# Tuning a nanobody against the Death on curing protein

Target, the Death on curing protein from Enterobacterales: MIYFLSSQDIIGIHQRMIVAYGGLAGYADPGRIESMATRILNRHIYEGEDDIYILAAAYLLAIARGHCFNDANKRTAFASTALFLRRNGILLRFSPIHEQLTVSAAQGSLDVWHIAEALKQST

Starting nanobody: EVQLVESGGGLVQPGGSLRLSCAASGFTVSDYAHSWVRQAPGKGLEWIGRISPDGSIKYNPSLESLVTISRDNSKNTLYLQMNSLRAEDTATYYCARINEPGGEVDNVRLYWGQGTTVTVSS

Predicted structure:
């Protein structure tokens, strides 16, 4: 059974990132965050995606590129991805490669499969 | 027991100054980073600034000219000095201790005080 993140989980992570590291709090539309989280769940339910690292990469990509929050989208993206993996029994340890991975995801220069492979190699 | 207690809030006239305190107990204040944040009535949280264990300070650029964060290690207390106060500075002010376990980005934890309320009014 795969455990997914709620929009509340992602919003909570974002608030912690702002308080800890600074930036402009808040988001324009909580429905946008919920729709993004639902889309990733539907990738499993309706599209048959069972690869935990592909699903994790979907979170990273969607949050880093999606402009869900006023600030701290990249930091929130990586922290959310790490939480998803940890809920599913996988510990993702911080590595310098993760900053570059998240930047590349935000720029649209990596697809979900390359991100998934990089995450897998970091466990 | 880890505890943070904010104090020094109250009613102040526009243009006035106020110093808020955050007294820490159960831990050494210089061992952790801390943030000051505020929440105006009906609004979301606004980050004011952060002081790191080594004493370095980062401010919200929009507030940097109005506030000063400091730490007195002998009293185990953090301070927020605010000057030239305006009606929009009316808020509840909080200090938060930041726990950053090494290597675990998703495990950042916050320990909050109860807040102290500042009202800027004629």
């Amino acid at each position: 059974m795969i455990y997914f993140l709620s929009s509340q989980d992602i919003i909570g992570i974002h608030q912690r990132m702002i308080v800890a590291y600074g930036g402009l709090a808040g988001y324009a539309d909580p429905g946008r965050i919920e729709s993004m989280a639902t889309r990733i769940l539907n990738r499993h339910i309706y599209e048959g995606e069972d690869d935990i690292y592909i699903l994790a990469a979907a979170y990273l990509l969607a949050i880093a590129r999606g402009h869900c929050f006023n600030d701290a989208n990249k930091r929130t993206a990586f922290a959310s991805t790490a939480l998803f993996l940890r809920r599913n029994g996988i510990l993702l340890r911080f590595s310098p490669i993760h900053e570059q991975l998240t930047v590349s995801a935000a720029q649209g220069s990596l697809d979900v499969w390359h991100i998934a492979e990089a995450l897998k190699q970091s466990t | 027991e880890v505890q943070l207690v904010e104090s020094g809030g109250g009613l102040v006239q526009p243009g006035g100054s106020l110093r808020l305190s955050c007294a820490a107990s159960g831990f050494t204040v210089s061992d952790y980073a801390h943030s000051w944040v505020r929440q105006a009535p009906g609004k979301g949280l606004e980050w004011i600034g952060r002081i790191s264990p080594d004493g370095s300070i980062k401010y919200n650029p929009s507030l940097e000219s109005l506030v000063t964060i400091s730490r007195d290690n002998s009293k185990n207390t953090l301070y927020l000095q605010m000057n030239s106060l305006r009606a929009e500075d009316t808020a509840t002010y909080y200090c938060a201790r930041i726990n950053e376990p090494g290597g675990e980005v998703d495990n950042v934890r916050l320990y909050w005080g109860q807040g102290t309320t500042v009202t800027v009014s004629s």

The site had two parts. A target helix and the loop after it, from Gln15 to Gly22, lay against the nanobody's framework and all three CDRs. The middle of CDR3 reached a second target patch around Phe78, Arg86 and Phe94.

All structures and binding effects described here were computed, not measured. Residues are numbered sequentially along each chain, not by an antibody scheme. Each mutant was made from, and compared with, the best design so far, called the template.

## 1. G103Y

Gly103, in the binder's CDR3, shared a backbone-to-backbone hydrogen bond with target Phe94. With tyrosine there, the mutant ranked worse. The bond survived, and binder Glu104 even gained a salt bridge to target Arg86, so the contacts did not explain the result. The loop may need a backbone shape that glycine adopts most easily.

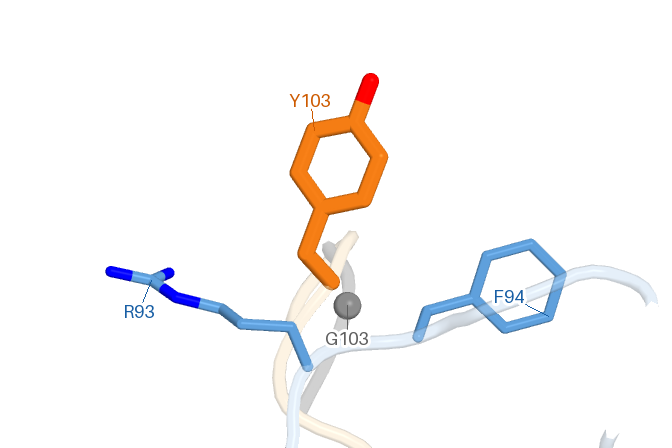
G103Y beside target Arg93 and Phe94, with the old residue in gray, the new in orange and the target in blue. Dashes in these pictures mark polar contacts in a single prediction; the discussion ignores those that don't recur across predictions.

## 2. G103D

The same glycine, bonded to target Phe94, next became aspartate. The predicted effect was strongly negative. The mutant could not be placed reliably on the target, leaving no contacts to interpret. Possibly the added charge compounded the cost of losing glycine's flexibility.

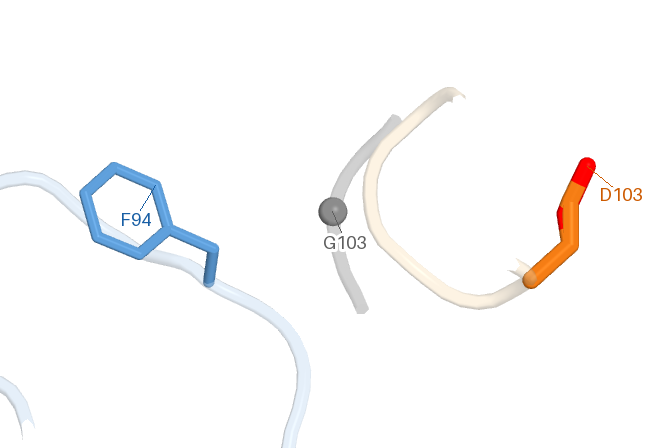
G103D laid onto the template's pose, with target Phe94.

## 3. D106Y

Binder Asp106, which lay against target Ala82, Leu83 and Arg86 and formed a salt bridge with that arginine, was changed to tyrosine. This mutant came out ahead in the prediction and became the template. The ring rested on target Ala79 and Ala82. Covering these small nonpolar side chains was probably worth more than the lost salt bridge.

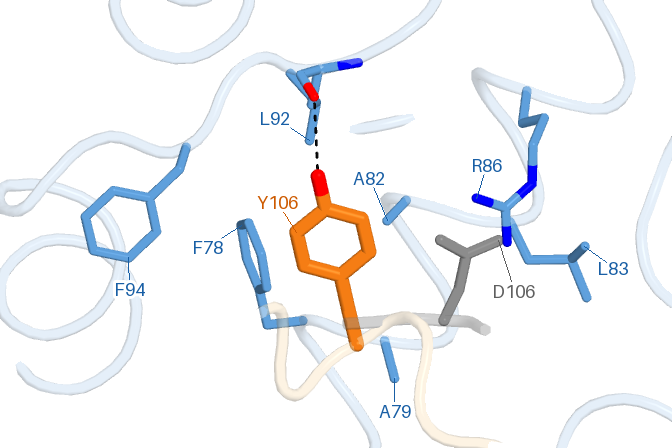
D106Y among target residues including Ala79, Ala82, Leu83 and Arg86.

## 4. E104D

Glu104 in CDR3 had no consistent partner on the target, and aspartate shortened it by one carbon. The change was predicted to strengthen binding and was kept alongside D106Y. Asp104 only grazed target Phe94, but the backbone of binder Val105 gained a hydrogen bond to target Tyr21, while binder Tyr106 left target Ala82. The benefit may have come indirectly, from the loop settling differently.

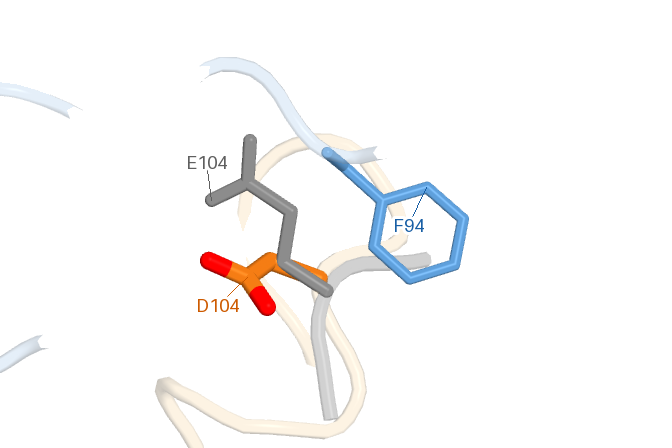
E104D next to target Phe94.

## 5. L110Y

Late in CDR3, Leu110 sat against Arg16 and Val19 of the target helix. Replacing it with tyrosine gave a mutant that ranked far worse. No trustworthy bound arrangement emerged. A long, rigid ring probably could not fit where leucine had met the helix.

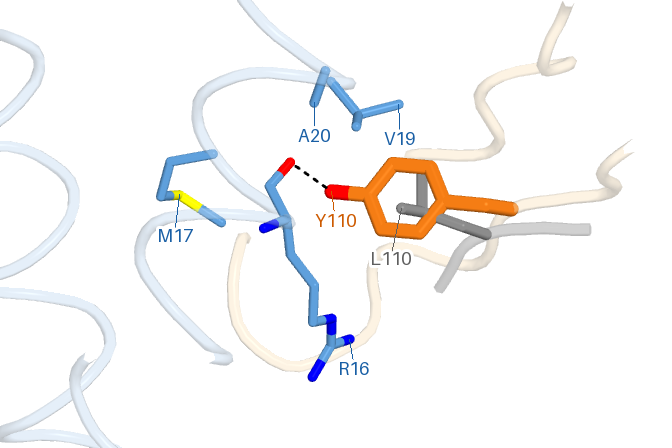
L110Y with target Arg16, Met17, Val19 and Ala20.

## 6. D104N

Asparagine removed the charge from binder Asp104, which brushed target Phe94, while preserving its shape. The prediction was essentially unchanged, so the template kept aspartate. Asn104 made fuller contact with Phe94, to no evident advantage. Negative charge seemed dispensable at this position.

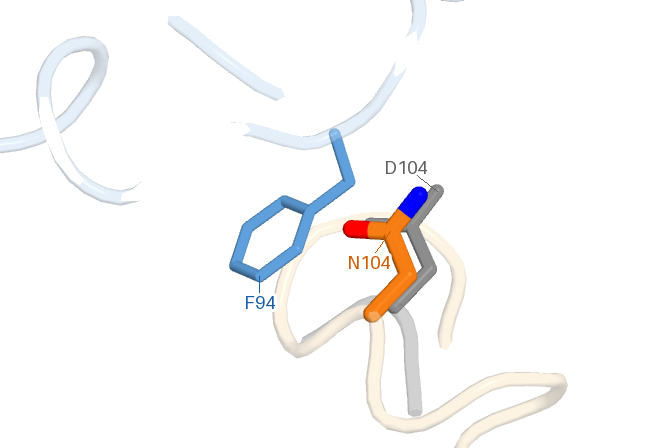
D104N beside target Phe94.

## 7. V105L

Binder Val105 held target Tyr21 through both packing and a backbone hydrogen bond. Enlarging it to leucine was predicted to weaken binding. Leucine touched target Tyr21, Phe78 and Ala79 but lost the hydrogen bond. Binder Tyr106 traded target Phe78 for Ala82 and Arg86, and binder Val108 left target Ala20. The extra bulk apparently bought contacts by displacing its neighbours.

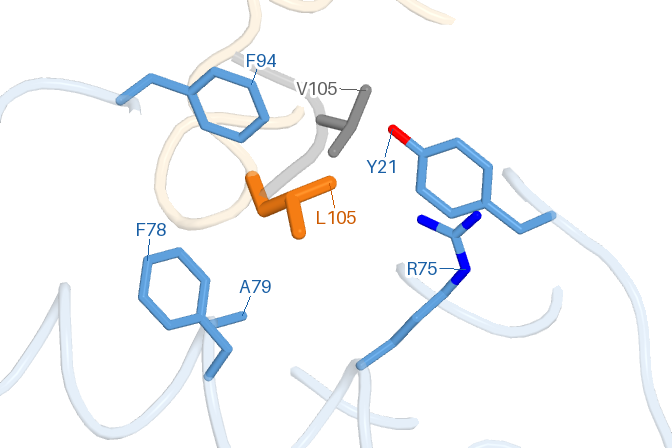
V105L among target residues including Tyr21, Phe78 and Ala79.

## 8. V105A

The same valine, still against target Tyr21, was instead trimmed to alanine. This mutant came out behind in the prediction. Alanine made only glancing contact with target Met17 and Tyr21, and the backbone hydrogen bond was again absent. A lone methyl group may have been too little to seat the loop.

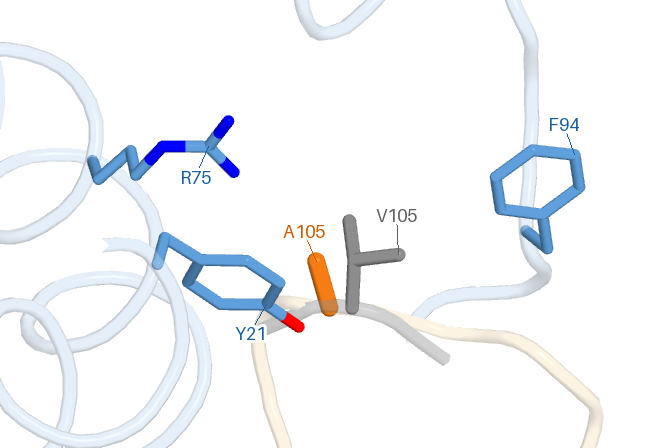
V105A with target Tyr21, Arg75 and Phe94.

## 9. E100D

Glu100 in CDR3, which leaned on target Tyr21 and hydrogen-bonded to it, was shortened to aspartate. The predicted effect was negative. Asp100 kept both interactions, but Tyr21 lost its packing with binder Trp47 and Arg50 and its bond to the Val105 backbone. Binder Val105 gained target Ala79, and binder Tyr106 gained target Ala82 and a backbone hydrogen bond to Arg16. Accommodating the shorter side chain probably disturbed the fit around Tyr21.

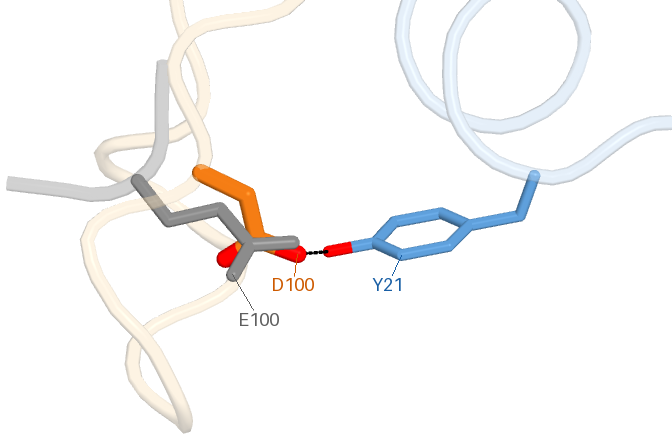
E100D next to target Tyr21.

## 10. Y106F

In the template, binder Tyr106 lay on target Arg75, Phe78 and Ala79. Phenylalanine, which removed only the hydroxyl, was predicted to destabilize the complex greatly. The ring kept Phe78 and Ala79 but exchanged Arg75 for Ala82, and binder Val108 gained packing on target Arg16. The hydroxyl may have helped position the ring, although it had no identified hydrogen bond and the contacts hardly explained so large a loss.

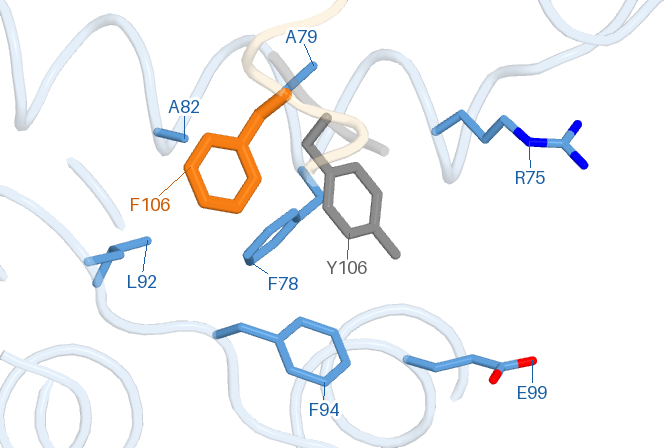
Y106F among target residues including Arg75, Phe78, Ala79 and Ala82.

## 11. E100I

Binder Glu100, with its hydrogen bond and packing to target Tyr21, now became nonpolar isoleucine. The mutant ranked about level with the template and was not adopted. Ile100 still lay against Tyr21, though binder Trp47 and Arg50 no longer did, and binder Val108 gained packing on target Arg16. Glutamate's hydrogen bond thus seemed replaceable. Unlike aspartate, isoleucine spared the Val105 backbone bond, which may explain the difference.

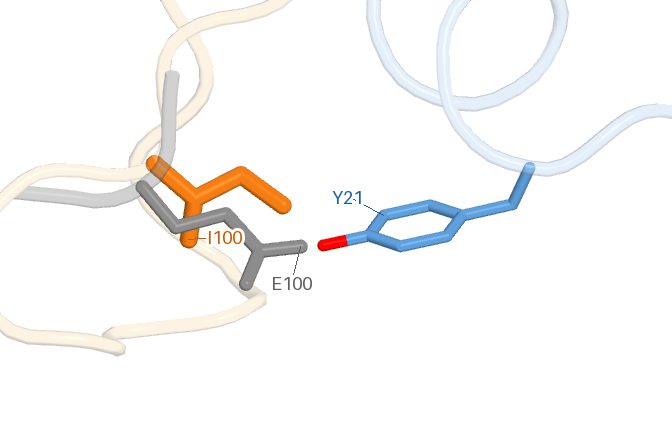
E100I beside target Tyr21.

## 12. I98R

Ile98, at the start of CDR3, covered target Ala20. With arginine in its place, the mutant fell far behind in the prediction. Its position on the target was too uncertain to read. A long, charged side chain was probably ill suited to this nonpolar stretch of helix.

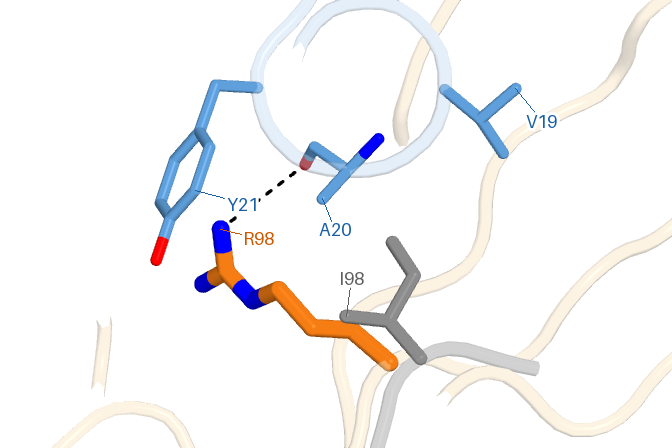
I98R with target Val19, Ala20 and Tyr21.

## 13. V105P

Proline replaced binder Val105, which was packed and backbone-bonded to target Tyr21. The change was predicted to stabilize the complex and joined the template. Pro105 kept the hydrogen bond and moved its packing to target Phe94, while binder Trp47 lost touch with Tyr21. Proline restricts the backbone, so it may have held the loop in the bonded shape that leucine and alanine had lost.

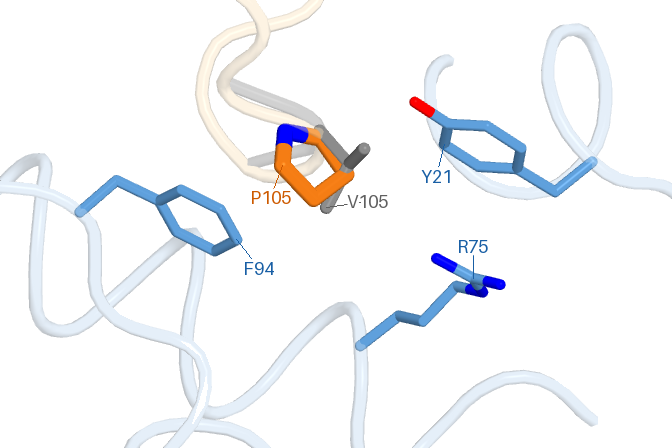
V105P with target Tyr21, Arg75 and Phe94.

## 14. G103N

By now binder Gly103 only skimmed target Phe94. When it became asparagine, the mutant ranked worse. The contact stayed just as faint and offered no explanation. Since aromatic, acidic and neutral polar replacements had all lost ground, glycine's value probably lay in the loop's conformation.

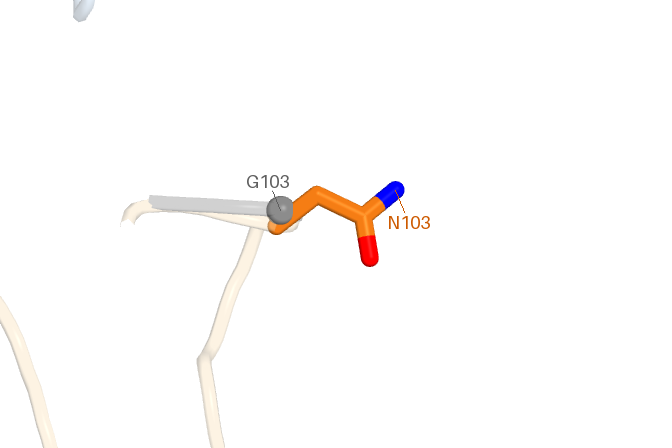
G103N, with no target residue near enough to be drawn.

## 15. D104L

Binder Asp104, which rested on target Phe94 in this template, was changed to leucine. Predicted binding weakened sharply. Leucine left Phe94 for target Phe78, His98 and Glu99, and binder Trp47 regained target Tyr21. A hydrophobic side chain may have drawn the loop out of an arrangement that short, polar aspartate and asparagine both supported.

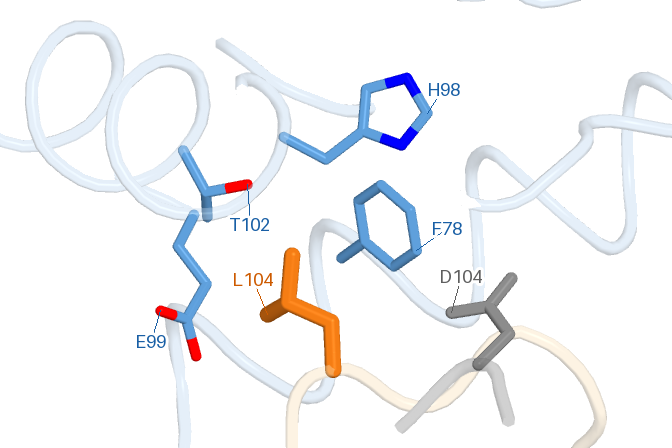
D104L with the old binder laid onto the new pose, beside target Phe78, His98, Glu99 and Thr102.

## 16. Y106P

Binder Tyr106, now lying across target Phe78, Ala79 and Phe94, became proline. The predicted effect was large and negative. Pro106 touched target Phe78, Ala79 and Ala82, and new contacts elsewhere included a hydrogen bond from binder Asn107 to target Arg86. However, binder Pro105 lost its bond to target Tyr21, and binder Val108 came off target Met17 and Tyr21. Consecutive prolines likely distorted the loop, besides sacrificing the tyrosine.

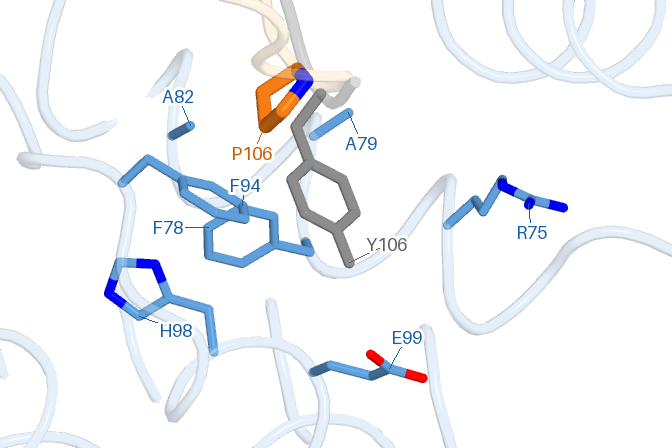
Y106P among target residues including Phe78, Ala79, Ala82 and Phe94.

## The best design and what the target wants

The best design was mutant 13, carrying E104D/V105P/D106Y. It ranked far better than the starting nanobody, and its interface was predicted with moderate confidence.

Final nanobody: EVQLVESGGGLVQPGGSLRLSCAASGFTVSDYAHSWVRQAPGKGLEWIGRISPDGSIKYNPSLESLVTISRDNSKNTLYLQMNSLRAEDTATYYCARINEPGGDPYNVRLYWGQGTTVTVSS

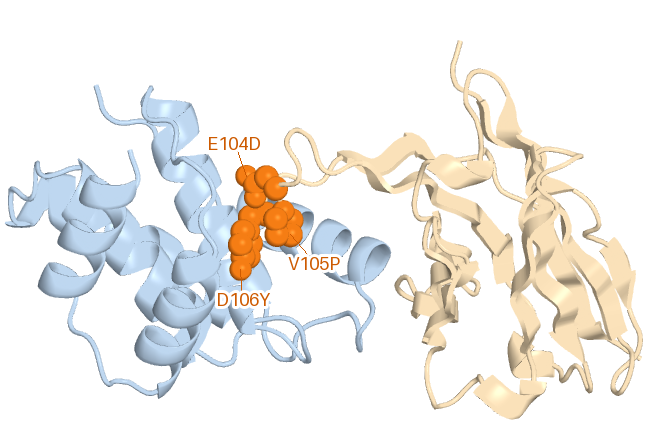
The final complex, with the target in pale blue, the binder in pale orange and the E104D/V105P/D106Y side chains as orange spheres.

At the first target helix, the predictions favored a largely nonpolar cradle. Binder Ser35, Val37, Trp47, Leu110 and Trp112 surrounded target Val19, and binder Ile98 covered target Ala20, while binder Ser35 and Arg50 hydrogen-bonded to the target backbone. Of these, only positions 98 and 110 were varied, and the outcomes argued for keeping aliphatic side chains, avoiding arginine at 98 and tyrosine at 110.

Around target Tyr21, Phe78, Ala79 and Phe94, the predictions favored a precisely shaped CDR3: glycine at 103, a short polar residue at 104, proline at 105 and tyrosine, hydroxyl included, at 106. Binder position 100 accepted glutamate or isoleucine but fared worse with aspartate. The changes to avoid were adding a side chain at 103, placing leucine at 104, and replacing Tyr106 with phenylalanine or proline. Every mutant seen to break the backbone hydrogen bond from binder position 105 to target Tyr21 ranked worse, even when it gained contacts elsewhere.